# Remodelling a two-helix minibinder against a cyanobacterial nuclease

The surface covered by the binder lay mainly along a helical stretch of a micrococcal nuclease-like nuclease from Cyanophyceae and the loops beside it. This patch mixed positively charged side chains with aromatic and aliphatic ones. The binder, 90 residues long, met it with two helices and their connecting loop.

Target sequence, possibly one domain of the protein: MARILIFAGLSILLFSLQSPAWADLNAKVVSIGDGDTITVQQGNAKTTVRLACIDAAEMKQGNWGAQSKRQLQSFLPIGQTVRIRDVEKDKYGRLVGEIFVGNKSINLEMVNAGEAVVYRQYLSACPDNQRQYLNAERWAKAEKRGFWNQANPVMPWDFRHGKSTTTPRTQPQQQFPACVNSDCDCKDFSSREEAEAVFRAFPGDPFRLDGDRDGIPCESLR

Starting binder: NKLEELEEIEKELEEIKEKYKKEFEEEMDEIDEQYEILFKLKKIVGEDEKVDKLFEELSKIEDKEAEEYFRKKRIINFMLRKVEKLKKEV

All structures and effects described here are a structural model's predictions, plausible but never checked by measurement. Each trial made its replacements in the working design, the best one up to that point. Residues numbered up to 90 belong to the binder, and every residue named with a number above 100 belongs to the target.

## Trial 1: Arg71→Tyr + Lys73→Pro

Both positions lay in the binder's second helix. Arg71 had no lasting contact with the target, while Lys73 formed a salt bridge with Glu143.

The predicted effect was positive, and this variant became the working design. Tyr71 stayed clear of the target, but Pro73 rested against Trp139 and the binder shifted. Lys17 now reached Trp139 and paired with Glu143, and Glu25 met Asn135, while Tyr69, Arg74 and Asn77 gave up contacts. Proline usually disturbs a helix, so the gain may have come from the new seating, although neither replacement was tested alone.

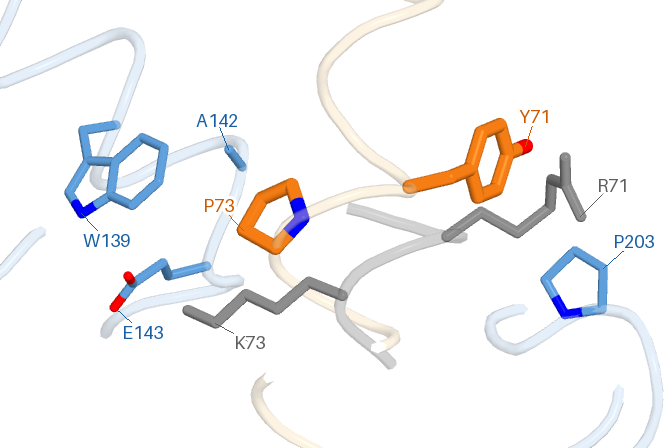
Lys73→Pro + Arg71→Tyr near target Trp139, Ala142 and Glu143, with old side chains gray, new ones orange and target residues blue. Only one of the repeated predictions is pictured each time, with dashes for its possible hydrogen bonds; the text follows the consensus of the predictions, so the two can differ.

## Trial 2: Ile31→Glu + Phe55→Gln

Ile31, in the first helix, only grazed the target's Arg138. Phe55, in the second, lay against Arg120 and Gln121.

The predicted effect was strongly negative, and the model could no longer place the binder reliably. Both replacements exchanged a hydrophobic side chain for a polar one, which may have cost packing at the interface or between the binder's own helices.

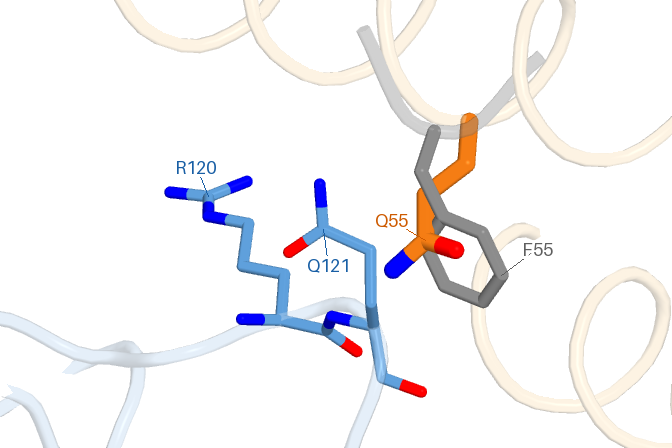
Phe55→Gln beside target Arg120 and Gln121.

## Trial 3: Lys42→Gly + Phe55→His

Lys42, late in the first helix, leaned on the target's Gln121 and hydrogen-bonded to its backbone. Phe55 covered Arg120 and Gln121.

The modelled interaction got weaker. Gly42 made no steady contact, and His55 kept Gln121 but lost Arg120; a new contact between Lys43 and Ser124 did not make up the difference. Thinner coverage of this target loop was a likely cause, as was glycine's poor support for a helix.

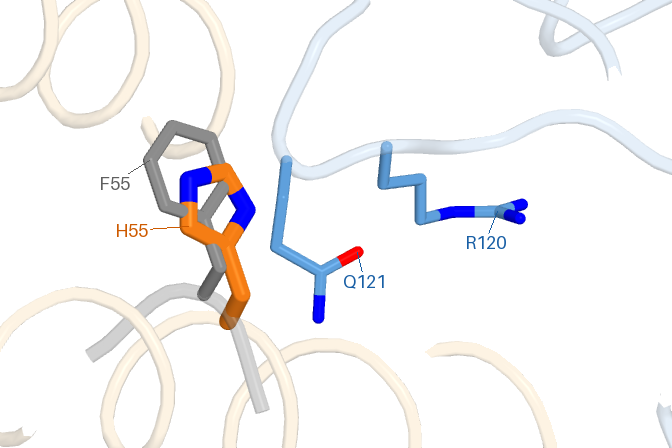
Phe55→His beside target Arg120 and Gln121.

## Trial 4: Lys21→Thr + Glu25→Phe

These residues sat a turn apart in the first helix, Lys21 against the target's Trp139 and Glu25 against Asn135.

Here the modelled interaction became much weaker. Thr21 and Phe25 both touched Trp139, but Lys17 and Phe24 lost their hold on it, and the Lys17–Glu143 salt bridge disappeared. Farther away, Arg74 gained Phe202 and Lys85 paired with Asp185. The new side chains seemed to have displaced a better arrangement around the tryptophan.

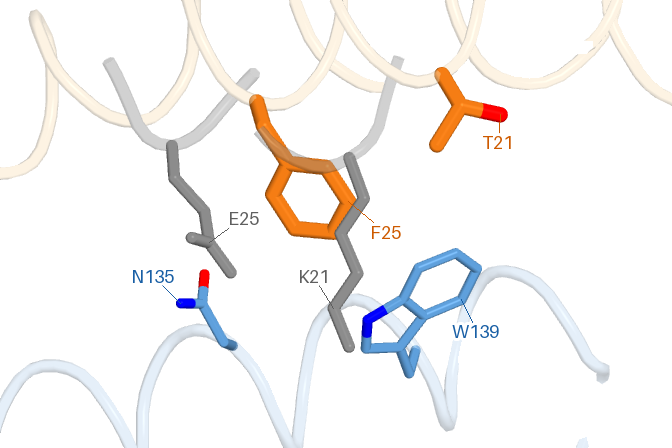
Glu25→Phe + Lys21→Thr near target Asn135 and Trp139.

## Trial 5: Glu25→Gln + Glu62→Arg

Glu25 touched the target's Asn135. Glu62, in the second helix, formed salt bridges with Arg120 and Arg138.

The pair had a large negative predicted effect and left no dependable binding position. An arginine at 62 would face the very arginines that glutamate had neutralized, so repulsion was the likeliest explanation, though the milder change at 25 may have contributed.

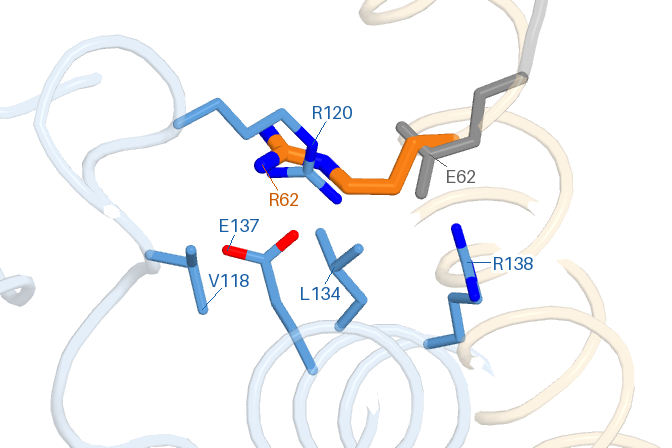
Glu62→Arg, laid onto the working design's pose, near target Arg120, Leu134, Glu137 and Arg138.

## Trial 6: Asp29→Thr + Phe70→Val

Asp29, in the first helix, paired with the target's Arg131. Phe70, in the second, rested on Lys141 and Ala142.

The predicted effect was neutral, and the working design stayed as it was. Thr29 just brushed Arg131, and Val70 kept only Ala142. The salt bridge may have been dispensable because the binder's Glu36 also paired with Arg131.

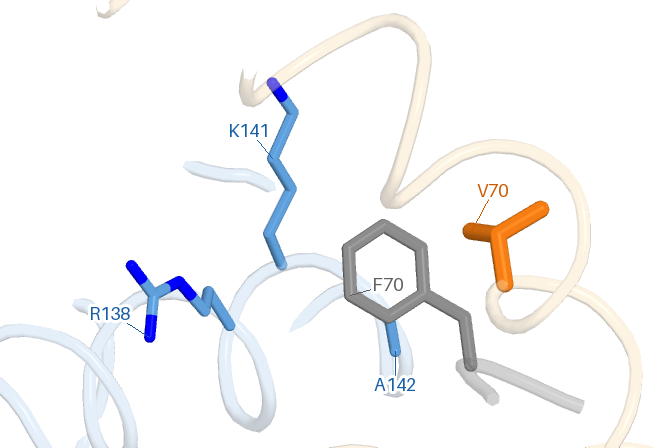
Phe70→Val near target Arg138, Lys141 and Ala142.

## Trial 7: Asp29→Glu + Arg81→Lys

Asp29 held its salt bridge to Arg131, while Arg81, late in the second helix, skimmed the target's Cys179, Ser182 and Asp183.

The modelled interaction was essentially unchanged. Glu29 kept the charge yet hardly reached Arg131, Lys81 had no steady partner, and Pro73 gained contact with Glu143. Both replaced side chains appeared to be peripheral.

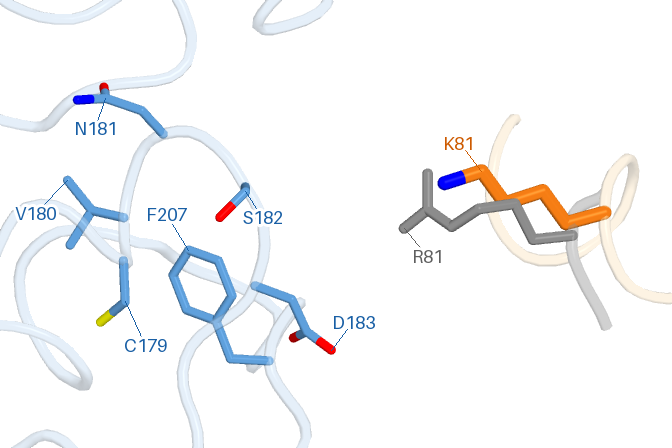
Arg81→Lys near target Cys179, Ser182 and Asp183.

## Trial 8: Phe24→Glu + Tyr71→Met

Phe24, in the first helix, lay against the target's Arg138 and Trp139. Tyr71 had no regular partner on the target.

The predicted effect was negative. Glu24 retained only Trp139, Met71 remained out of contact, and the binder moved. Glu25 hydrogen-bonded to Trp139 and Phe70 met Arg138 and Trp139, but Lys17 lost Trp139 and Glu143, and Lys42 lost its backbone hydrogen bond. A flat ring probably suited this arginine–tryptophan surface better than a carboxylate, even though Arg138 was positively charged.

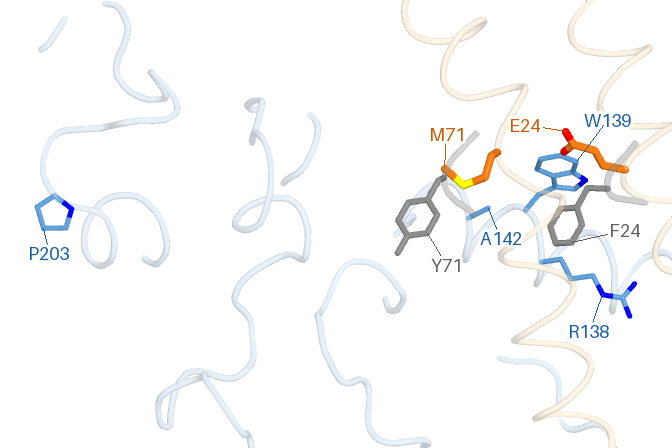
Phe24→Glu + Tyr71→Met, with target Arg138, Trp139 and Ala142.

## Trial 9: Phe39→Val + Glu62→Pro

Phe39, in the first helix, sat against the target's Leu123 and Gln130. Glu62 bridged Arg120 and Arg138.

The modelled interaction got far weaker, with no trustworthy arrangement of the complex. Proline removed the negative charge at 62 and could have distorted the helix, while valine may have been too short to reach Leu123.

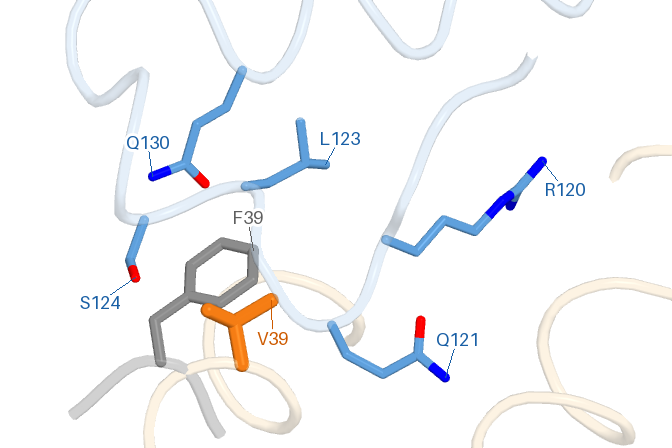
Phe39→Val near target Leu123, Ser124 and Gln130.

## Trial 10: Asp32→Lys + Lys82→Ala

Asp32, midway along the first helix, touched the target's Arg131 and formed a salt bridge with Arg138. Lys82 made no steady contact in the working design.

The predicted effect was sharply negative, and the binder found no convincing seat. Suspicion fell mainly on Lys32, which would put a positive charge between target arginines, although the pairing left that unproven.

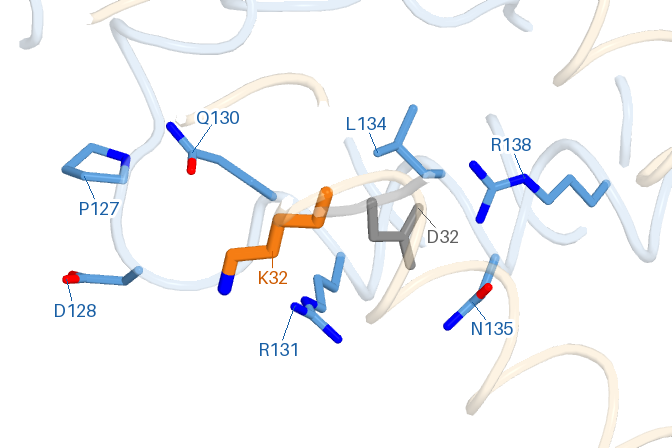
Asp32→Lys, laid onto the working design's pose, near target Arg131, Leu134, Asn135 and Arg138.

## Trial 11: Phe39→Met + Phe70→Val

Phe39 covered the target's Leu123 and Gln130, and Phe70 covered Lys141 and Ala142.

This pair left the modelled interaction about the same, and it was not kept. Met39 preserved the old contacts and added Ser124, whereas Val70 only grazed Ala142. Lys42 traded its backbone hydrogen bond for contact with Tyr122. A long, flexible hydrophobic chain could apparently stand in for the ring at 39.

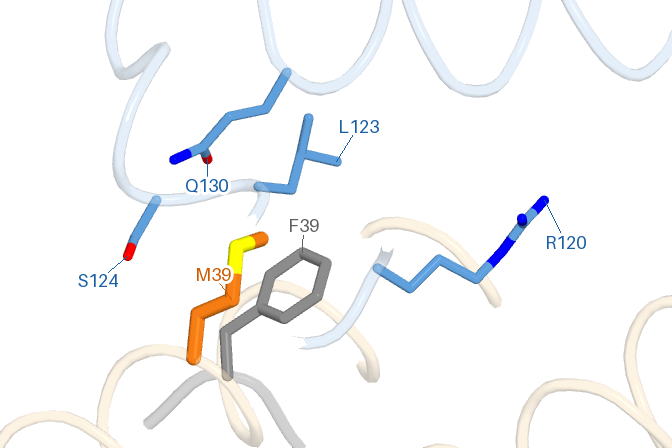
Phe39→Met near target Leu123, Ser124 and Gln130.

## Trial 12: Asp52→Asn + Phe78→Arg

Both second-helix residues sat at the margins, Asp52 just reaching the target's Gln121 and Phe78 just reaching Ser182.

The modelled interaction got stronger, and both replacements entered the working design. Asn52 still only brushed Gln121, Arg78 had no stable contact, and Arg74 newly leaned on Ala142. These small differences did not clearly explain the gain. Exchanging a possibly exposed hydrophobic ring for a charged side chain may have helped.

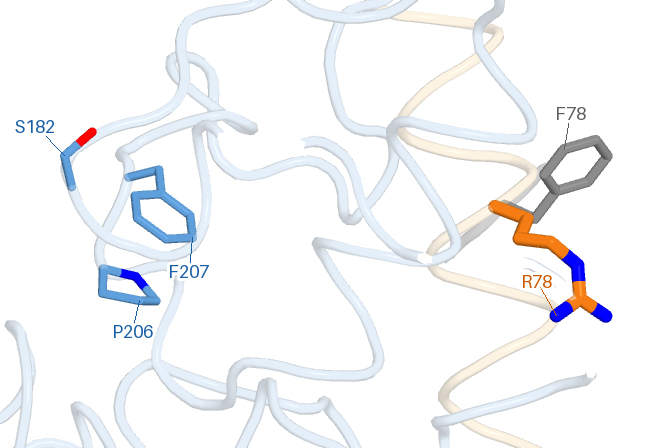
Phe78→Arg near target Ser182, Pro206 and Phe207.

## Trial 13: Phe70→Trp + Pro73→Tyr

Phe70 rested on the target's Lys141 and Ala142, and Pro73 on Trp139 and Ala142.

The predicted effect of the larger rings was negative. Trp70 kept the same partners, and Tyr73 touched Trp139 and hydrogen-bonded to Glu143. However, the binder shifted, separating Lys17 from Trp139 and Glu143, and Glu25 from Asn135. The added bulk probably undid the seating gained in trial 1.

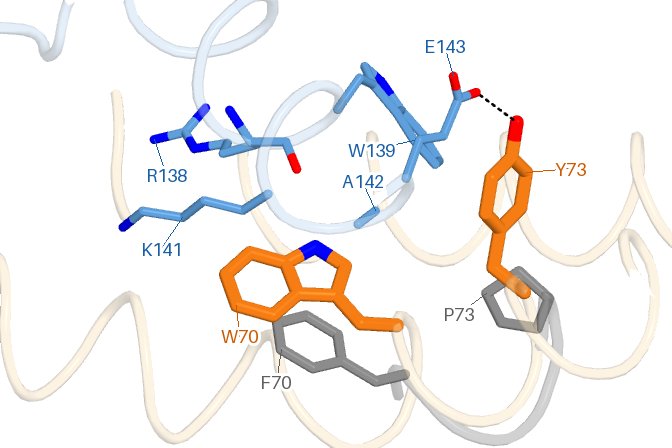
Phe70→Trp + Pro73→Tyr, with the old binder laid onto the new pose, near target Trp139, Lys141, Ala142 and Glu143.

## Trial 14: Glu25→Tyr + Asp32→Arg

Glu25 lay against the target's Asn135, while Asp32 touched Arg131 and paired with Arg138.

The modelled interaction weakened greatly, and no reliable complex emerged. As in trial 10, a positive residue at 32 would face arginines, which suggested repulsion. A bulky ring at 25 had also accompanied a large loss in trial 4, so either replacement could have done harm.

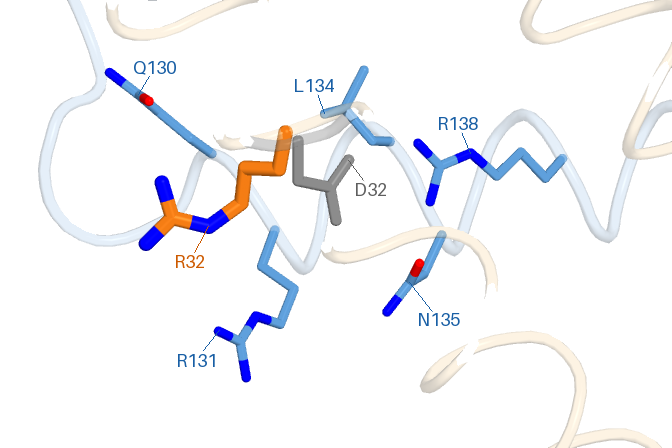
Asp32→Arg near target Arg131, Asn135 and Arg138.

## Trial 15: Met28→Leu + Asp63→Trp

Met28, in the first helix, lay along the target's Arg138. Asp63, in the second, formed a salt bridge with Lys141.

There was no appreciable predicted effect, so the working design stood. Leu28 kept Arg138, Trp63 spread across Arg120, Glu137, Arg138 and Lys141, and Tyr20 reached Trp139. The broader packing may simply have offset the lost salt bridge.

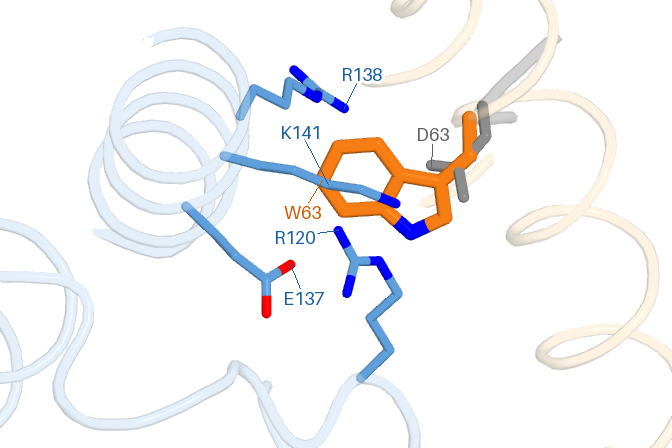
Asp63→Trp near target Arg120, Glu137, Arg138 and Lys141.

## Trial 16: Lys21→His + Asn52→Asp

Lys21 lay against the target's Trp139, and Asn52 lightly touched Gln121. The second replacement restored the starting residue.

The predicted effect was negative. His21 still met Trp139 and Asp52 still brushed Gln121, so the contacts offered no explanation. Lysine's long, charged chain may have suited the indole ring better, or the reversal at 52 may have surrendered part of the gain from trial 12.

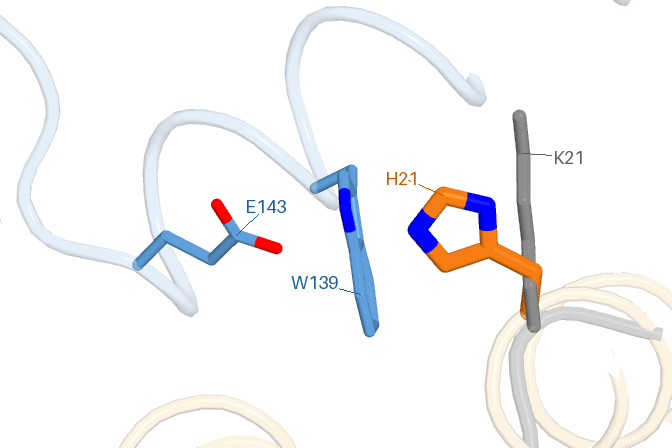
Lys21→His, with the old binder laid onto the new pose, near target Trp139 and Glu143.

## Trial 17: Phe55→His + Pro73→Val

Phe55 rested against the target's Arg120 and Gln121, and Pro73 against Trp139 and Ala142.

The modelled interaction got much weaker, and the binder's position became uncertain. Histidine at 55 had lost Arg120 in trial 3, and valine could not reproduce proline's backbone constraint. Disturbing both ends of the site at once may have been too much.

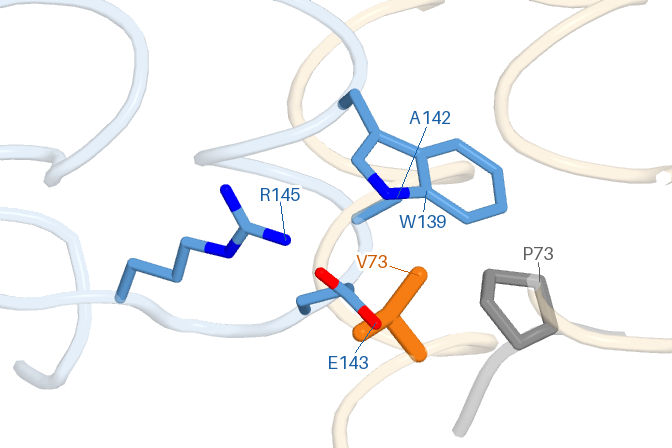
Pro73→Val, laid onto the working design's pose, near target Trp139, Ala142 and Glu143.

## The final design

The best design came from trial 12 and carried Asp52→Asn + Arg71→Tyr + Lys73→Pro + Phe78→Arg. Its modelled interaction was far stronger than that of the starting binder, and its interface was predicted with confidence.

Final binder: NKLEELEEIEKELEEIKEKYKKEFEEEMDEIDEQYEILFKLKKIVGEDEKVNKLFEELSKIEDKEAEEYFYKPRIINRMLRKVEKLKKEV

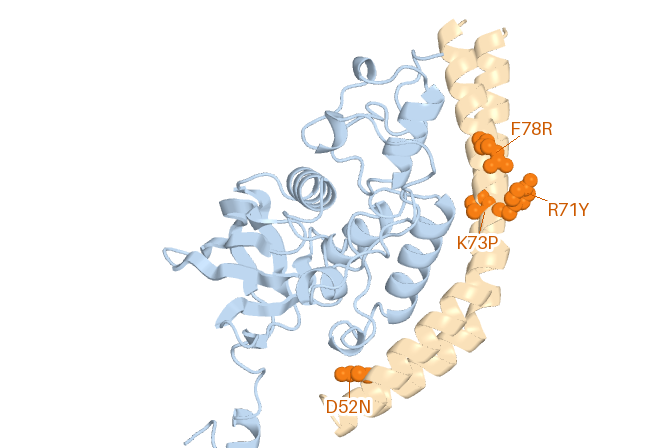
The final complex, with the target pale blue, the binder pale orange and side chains that differ from the start as orange spheres.

## What the predictions favored

Because replacements came in pairs, these preferences remained inferences. Above all, the predictions favored acidic side chains at binder positions 32 and 62, facing the target's Arg138 and Arg120. Every variant with a positive charge at either position, or proline at 62, fared far worse.

Around the target's Trp139, they favored Lys21, an aromatic ring at 24 and the compact Pro73, with Lys17 reaching Glu143 and Glu25 retained beside Asn135. Toward the other end, they favored phenylalanine at 55 against Arg120 and Gln121, and phenylalanine or methionine at 39 against Leu123. Binder Tyr35, Glu36 and Glu47 also held target Arg120, Arg131 and Tyr122 respectively, but were never varied.

Positions 28, 29, 63, 70 and 81 tolerated the right substitutes without gain. The changes to avoid, according to the predictions, were positive charges facing the arginine patch, polar substitutes for Phe24 or Phe55, and new bulky rings at 25 or 73, which touched Trp139 but came with the loss of neighbouring contacts.